# An antibody Fv against a nitrite reductase small subunit

The target was the small subunit of nitrite reductase (NAD(P)H) from Citricoccus.

Target sequence: MTLTAVHPATQPATSATHATTDWQPVCPLEALEPLWAEAALVDHVQVAVVRLPSDEVVAVSHWDPYAKAHVMARGIVGSRGGRPTLTSPLHKQVYDLATGECLTDPALRLATFPVRVRDGIVAVGRHEQAA

Starting Fv, with heavy (HC) and light (LC) chains each numbered sequentially: VH: QVQLQQSGAELVKPGASVKLSCKASGYTSIYDTGYWVKQRPGQGLEWIGEIRIINGNTNFNEKFKSKATLTVDKSSSTAYMQLSSLTSEDSAVYYCTRRRLFKYWGQGTLVTVSA VL: DIQMTQSPASLSVSVGETVTITCRASENTDWNLAWYQQKQGKSPQLLVYATDYLQDGVPSRFSGSGSGTQYSLKINSLQSEDFGSYYCQHRYGRISTFGGGTKLEIK

Modelled complex:
């Protein structure tokens, strides 16, 4: 299943760091099952949105730079040493979900995106986070 | 607070087909995935496959890909599994579940394949 | 597919004892490992998900642990209602595989 943005309207950030973030609502938190990634379209960028067992939500690029394909939301959510990971379904590259760093190939990285959960609604920033 | 009610026991002949149902009630979500699990008498659990309630997309354990057909009626939140070309190996209790974590389970449906 | 080897196949124990059931996966499963309890004649029930997260309503005497390919379910101070069968499960992407089960019987 691919989740699409329910509403393209922006929700301004509530902190100084978030004041410049252009938020796009994606789905209710309950639409995401733990340990599962869903694809979402955020202002023309495909992202993989992942709910962790702690109910923290993270977002990374759907584009796997190794496979050169939009497949990351079909990947396997896991962990290494307590760090959440997403493993590509095509070539088994393992990416750190917090940093985007590929743990199996240091030349590769997924773009990461800020995520906000407020009043049970998951929103993703329209611009990727700096590495 | 999701309840899954499965259809009643089936006694069928080899070569026939059977269609089992699993109706969800209570607080349900169209984003749920339904799952089916087989348990032969005195044996463990085998995952059969899954179906997304919102769009009917399926994925199967390869062992069951030609045996089972999964469908869903989204408006009634009811999932169906049809088992075809039945043999004695298909005699089992079949459970439905909801949520990827298999949080909610139906009561099971006994299928007995007997000549 | 990931193969799941569960041990022991059966275990006879007394109320009050501590029990450990193990599950070995053919590949790294990390957070994709769950445990279920099935009492005789009943549907399975989720006990633990993501290796060590206890499902709501499950008594704290149950705990999960492990990493990589080795996982355990521990039951401290076993109660009479804990007898039954226990299954580990790998839920990896779109594929799910159960362990062979452990039957826990009263000694």

All structures and binding effects described here were predicted by computation, and none was measured.

## The light-chain edge and the second heavy-chain loop

Introduced into the starting design in the first round, LC D52S was a neutral change for predicted binding. Neither side chain at this CDR-L2 position made steady contact with the target, so the lost charge probably mattered little. The starting design remained the incumbent, the design to beat.

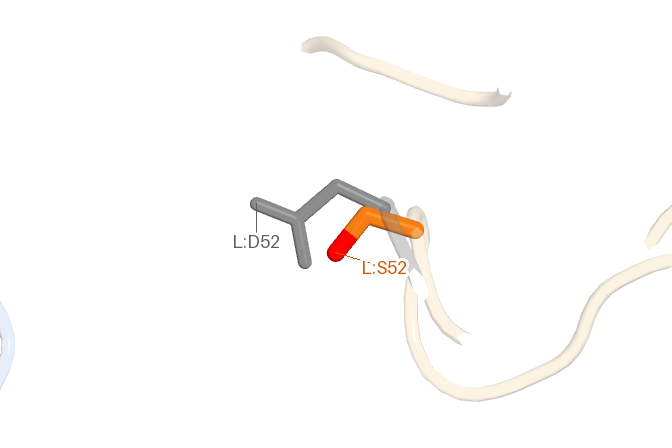
LC D52S, with no target residue near enough to draw; close-ups show old side chains in gray, new ones in orange and target residues in blue. Each close-up shows one of several predicted models, with close polar atoms joined by dashes; the text follows the consensus of the predictions, so the two can differ.

The LC N32H substitution compromised predicted affinity and was dropped. In CDR-L1, the asparagine had hydrogen-bonded to the backbone of target V77, within a strand. The histidine variant could not be placed reliably on the target, leaving no contacts to explain the loss.

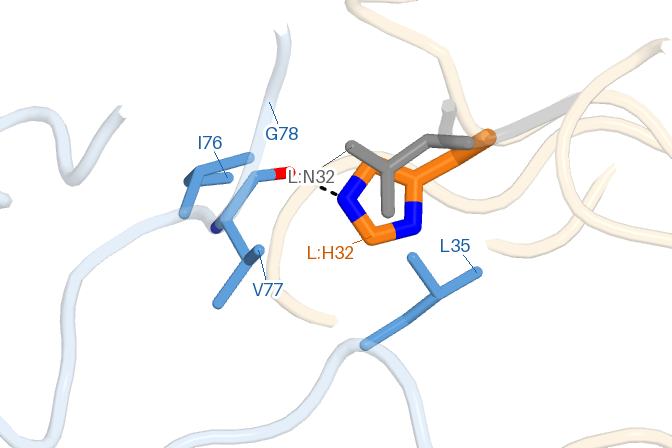
LC N32H with target L35, I76, V77 and G78.

The effect of HC I53L on modelled binding was neutral, and the incumbent stood. This CDR-H2 substitution exchanged one hydrophobic isomer for another, and neither engaged the target consistently.

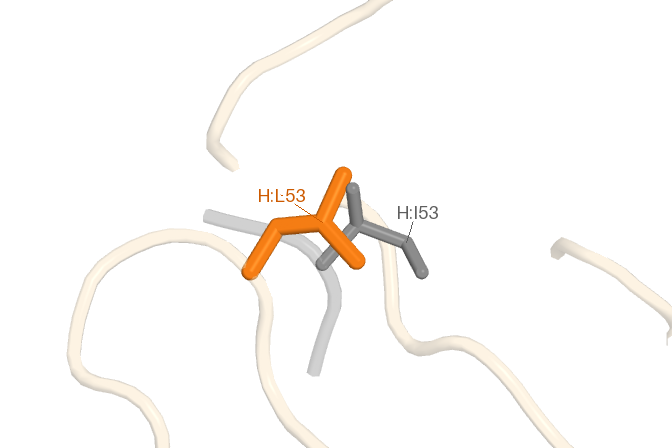
HC I53L, with no target residue close enough to be shown.

## The heavy chain around target E33 and E38

HC R100K, in CDR-H3, was a setback for predicted binding and was not kept. Like arginine, lysine packed against target E33 and W36 and used its backbone to hydrogen-bond to E33. It lacked arginine's hydrogen bond to the backbone of target L35, however, which may have been costly in this pose. Retaining the positive charge was not enough, even though an unfavorable approach between HC D32 and target E33 also disappeared.

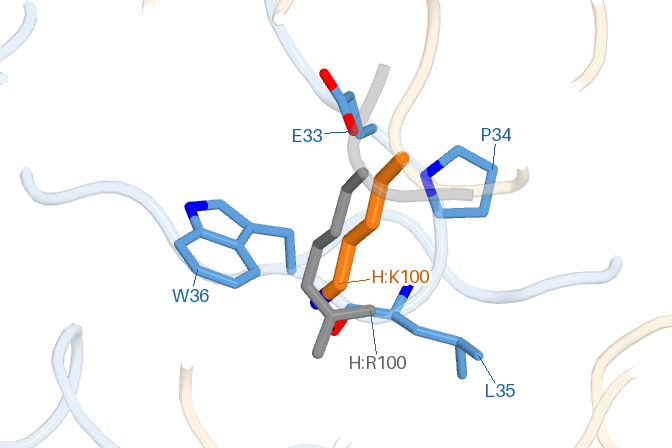
HC R100K with target E33, P34, L35 and W36.

Together, HC R52Y and HC R99W compromised computed affinity, and both were discarded. HC R52 had formed a salt bridge with target E38 and rested against target M1, while HC R99 had lain against target E33. The variant had no dependable pose. Replacing two cations with bulky aromatics plausibly suited this acidic surface poorly, but neither substitution could be blamed individually.

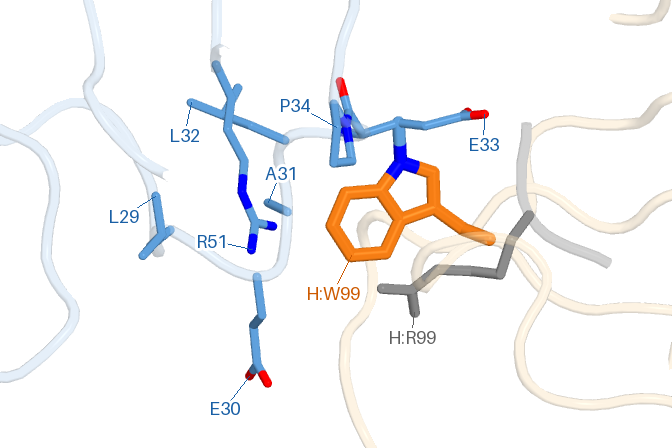
HC R99W with target residues L29 to P34 and R51.

The effect of HC R52K with LC N32A on predicted binding was severely detrimental, and the incumbent was unchanged. No reliable pose emerged. Lysine keeps the charge but lacks arginine's broad, hydrogen-bonding guanidinium group for target E38, and alanine has no polar side chain for the backbone of target V77. Weakening anchors on both chains at once may explain the size of the loss.

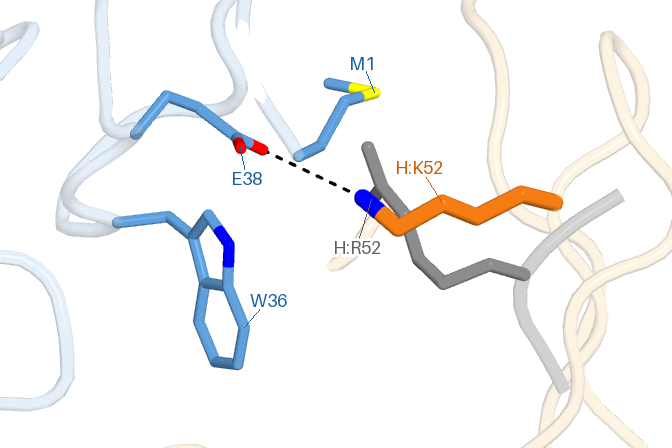
HC R52K with target M1, W36 and E38.

Introduced together into CDR-H1, HC I30P and HC Y31F improved predicted binding and gave a new incumbent. Position 30 had no steady contact before or after. At position 31, tyrosine had lain against target M1, L3 and A31, whereas phenylalanine settled against C27, A31, L32 and E38.

Without its hydroxyl, the ring may have fitted this largely nonpolar patch better, and proline may have stiffened the loop, but their contributions were not separated. Hydrogen bonds also appeared from the HC L101 backbone to target E33 and from LC D30 to the target S79 backbone, while HC D32 no longer sat close to E33.

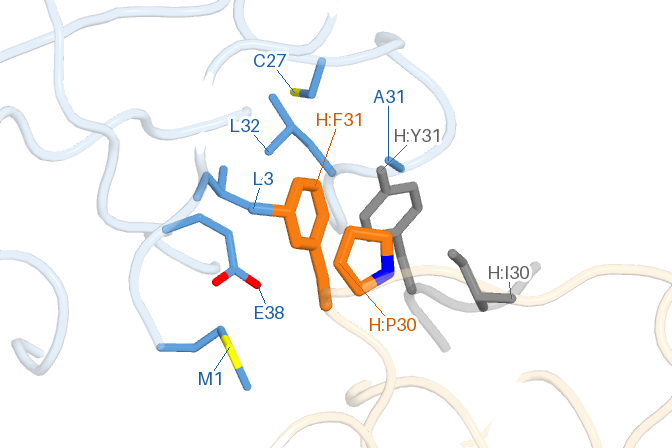
HC Y31F and HC I30P with target M1, L3, C27, A31, L32 and E38.

## The light chain along target L35 and the I76 to S79 strand

Tried again on the new incumbent, LC N32H left predicted affinity about the same and was not adopted. Histidine preserved the hydrogen bond to the target V77 backbone and added packing against target L35 and W36. Elsewhere, HC R100 gained a salt bridge with target E38, and LC R91 met W36. These extra contacts brought no clear benefit, yet a substitution that had hurt the starting design was now tolerated.

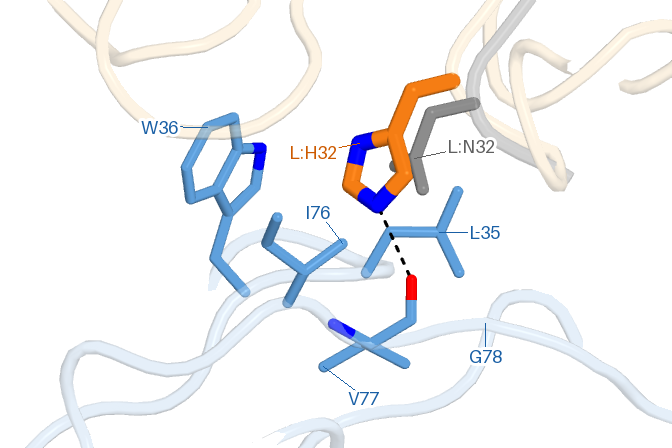
LC N32H with target L35, W36, I76, V77 and G78.

The combined effect of HC S29D and LC A50G on modelled binding was detrimental, so neither was retained. HC position 29 only grazed target A31 in either form. LC A50 had nestled against target L35 and P53, whereas glycine merely brushed L35. HC L101 also moved its packing from target P34 to E33, and HC R100 paired with target E38. Losing a well-placed methyl group was a plausible cause, though adding an aspartate near an acidic stretch could also have contributed.

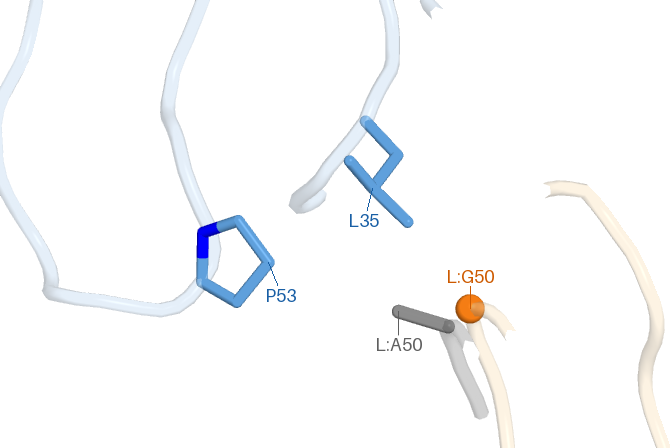
LC A50G with target L35 and P53.

LC D30G combined with LC N32H was a setback for predicted binding and was set aside. The aspartate had packed on target G78, hydrogen-bonded to the S79 backbone and formed a salt bridge with R80. Glycine gave up all of this for a glancing contact with target V77. Histidine still bonded to the V77 backbone and touched target L35. Since LC N32H alone had been neutral on this incumbent, removing the aspartate was the likelier cause.

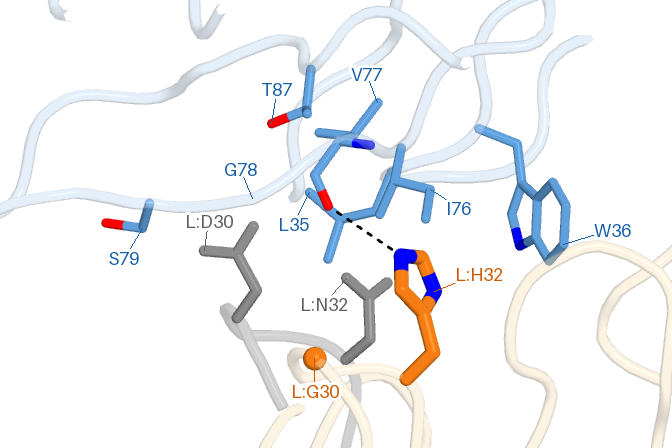
LC N32H and LC D30G with target L35, W36, I76 to S79 and T87.

The pair LC N32H and LC Y92F spared predicted affinity without displacing the incumbent. Histidine made the same contacts as when it was tried alone on this design. In CDR-L3, phenylalanine lay against target I76 just as tyrosine had, suggesting that the hydroxyl added little to this hydrophobic contact.

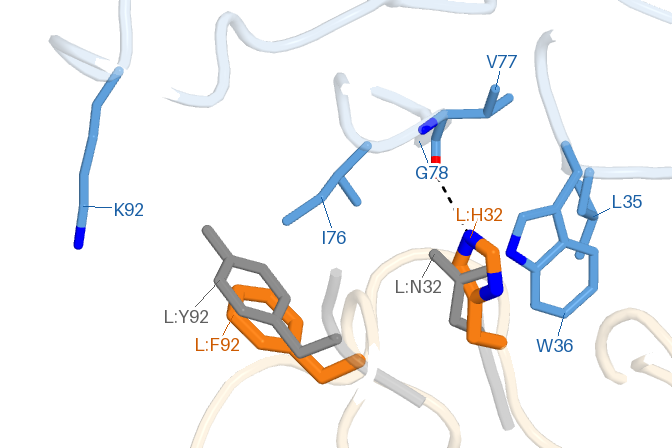
LC N32H and LC Y92F with target L35, W36, I76, V77, G78 and K92.

## CDR-H3 and the loop at target E33

The effect of HC R99S on computed binding was neutral, and arginine stayed. It had packed against target E33, formed a salt bridge with it and hydrogen-bonded to the target E30 backbone. Serine offered only a hydrogen bond to E33, while HC R100 gained a salt bridge with target E38. That pairing may have compensated; in any case, position 99 did not need a positive charge here.

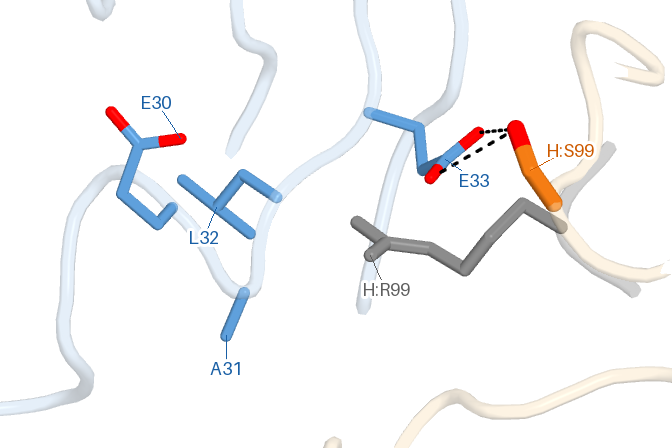
HC R99S with target E30, A31, L32 and E33.

Introduced into the incumbent, HC R100P was an improvement for predicted binding and was carried forward. Arginine had packed on target E33 and W36, with a backbone hydrogen bond to E33. Proline, which has no backbone NH, kept only the E33 packing, and the pose shifted.

LC R91 now formed a salt bridge with target E33, and LC N32 packed against target L35. HC R99 moved onto target W36, giving up its packing on E33 and its bond to the E30 backbone, and HC L101 lost its backbone bond to E33. Given that lysine had fared worse earlier, the gain probably came from loop shape and the rearranged interface, with charge at position 100 being dispensable.

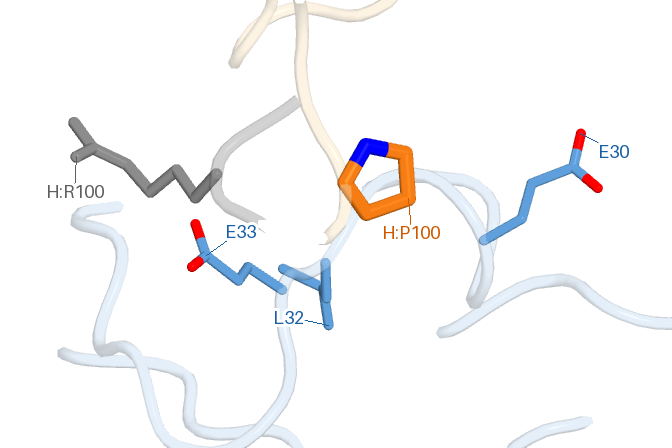
HC R100P with target E30, L32 and E33, the old binder laid onto the new pose.

## CDR-L3 and the center of the interface

LC Y92N together with LC R94M sharply compromised predicted affinity, and both were rejected. Asparagine still touched target I76. Methionine packed on target R74, whereas arginine had only skimmed R74 and W36. These contacts did not account for so large a loss. A small polar amide probably covered I76 less well than either aromatic ring had, but losing the arginine may also have mattered.

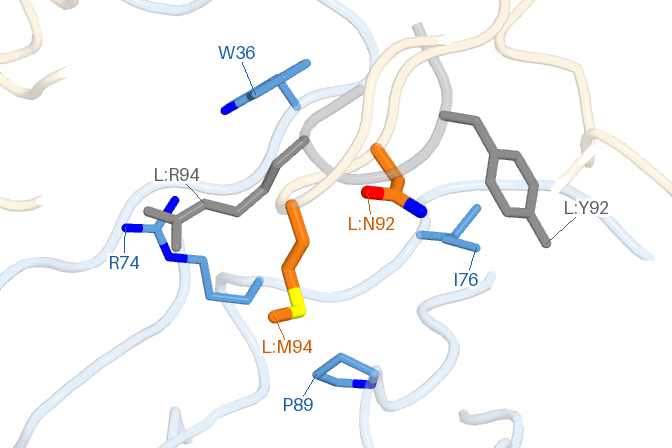
LC R94M and LC Y92N with target W36, R74, I76 and P89.

The effect of HC R52H with LC N32W on modelled binding was detrimental, and the incumbent held. Histidine, shorter and mostly uncharged, lost the salt bridge to target E38 and found no steady replacement. Tryptophan packed on target L35 but lacked the hydrogen bond that asparagine made to the L35 backbone in this pose. Either polar loss could have outweighed the packing that HC L101 gained on target E33.

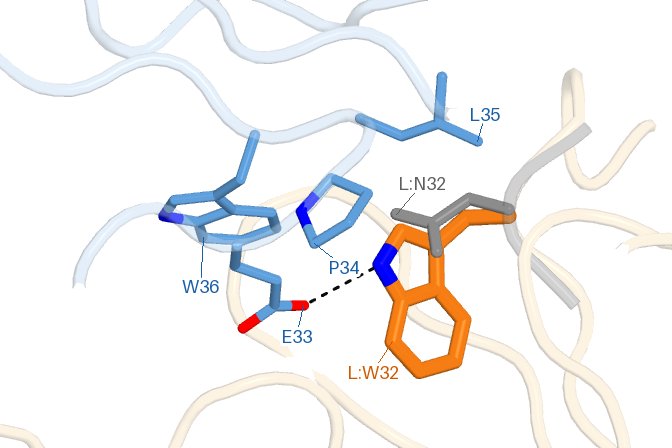
LC N32W with target E33, P34, L35 and W36.

Introduced together, LC N32H and LC Q55A improved predicted binding, and the variant became the incumbent. Histidine kept the packing on target L35 and hydrogen-bonded to the backbone of target V77 instead of L35. LC position 55 had no steady contact in either form. HC L101 recovered its backbone bond to target E33, while HC R99 traded its salt bridge with E33 for packing. The shifted pose may have suited histidine better, but an indirect contribution from alanine could not be excluded.

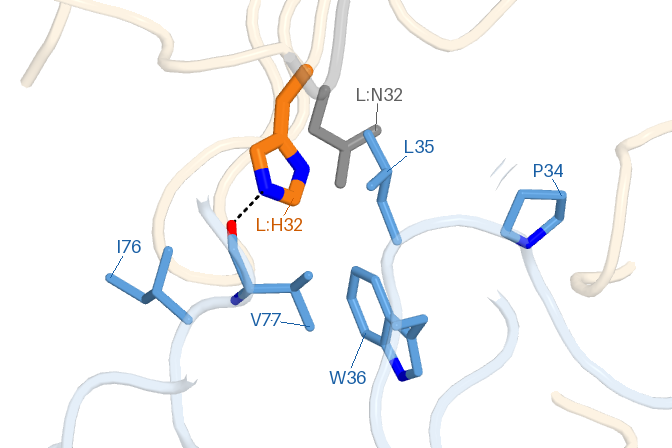
LC N32H with target P34, L35, W36, I76 and V77.

The pair HC R99Y and LC R91G greatly compromised predicted affinity and was discarded. HC R99 had packed against target E33 and W36, and LC R91 had supplied the salt bridge to E33. Without them, no trustworthy pose was found. Stripping both cations from around this glutamate was a plausible cause, although tyrosine's bulk or glycine's flexibility might also have been responsible.

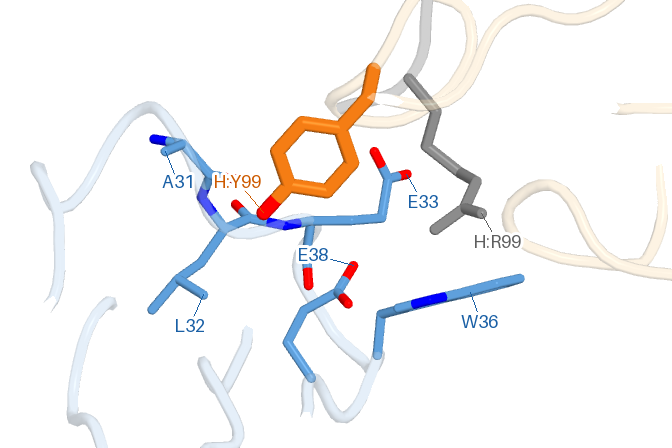
HC R99Y with target A31, L32, E33, W36 and E38, the variant laid onto the earlier design's pose.

## What the target asked of a binder

The best design carried HC I30P, HC Y31F, HC R100P, LC N32H and LC Q55A. Its predicted binding was far better than that of the starting design, and its interface was modelled with confidence.

Final sequence: VH: QVQLQQSGAELVKPGASVKLSCKASGYTSPFDTGYWVKQRPGQGLEWIGEIRIINGNTNFNEKFKSKATLTVDKSSSTAYMQLSSLTSEDSAVYYCTRRPLFKYWGQGTLVTVSA VL: DIQMTQSPASLSVSVGETVTITCRASENTDWHLAWYQQKQGKSPQLLVYATDYLADGVPSRFSGSGSGTQYSLKINSLQSEDFGSYYCQHRYGRISTFGGGTKLEIK

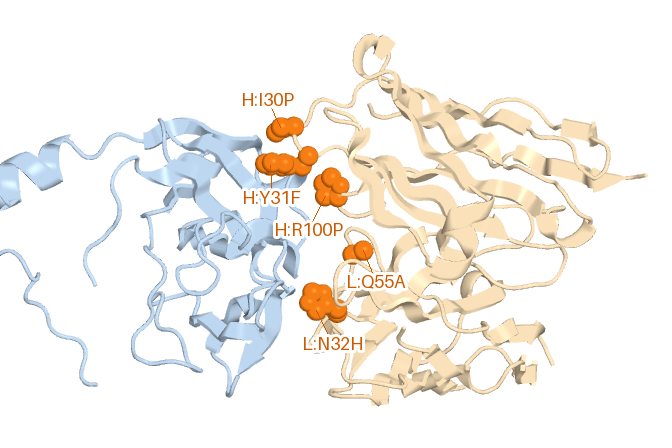
The final complex, with the target in pale blue, the binder in pale orange and side chains differing from the start as orange spheres.

The predictions favored arginines facing the target's glutamates, HC R52 at E38 and LC R91 at E33, although neither was tested alone. They also favored nonpolar cover nearby: HC F31 on target C27, A31 and L32, a compact HC P100 against target A31 to E33, and HC L101 on target P34. HC position 99 had tolerated serine in the earlier pose.

On the light chain, the favored arrangement put LC W31 and LC A50 against target L35 and P53, and an aromatic ring at LC position 92 against target I76. Polar side chains met the target's backbone, with LC D30 at S79, LC H32 at V77 and LC R94 at A37 and A73. Histidine's value at LC position 32 depended on the surrounding design.

The predictions disfavored lysine at HC position 100 and paired substitutions that replaced HC R52, put a large aromatic at HC position 99, reduced LC D30, A50 or R91 to glycine, or removed both LC Y92 and R94. Extra contacts alone did not ensure a predicted gain; the improvements came with changes that appeared to reseat the loops while keeping the salt bridge to target E38.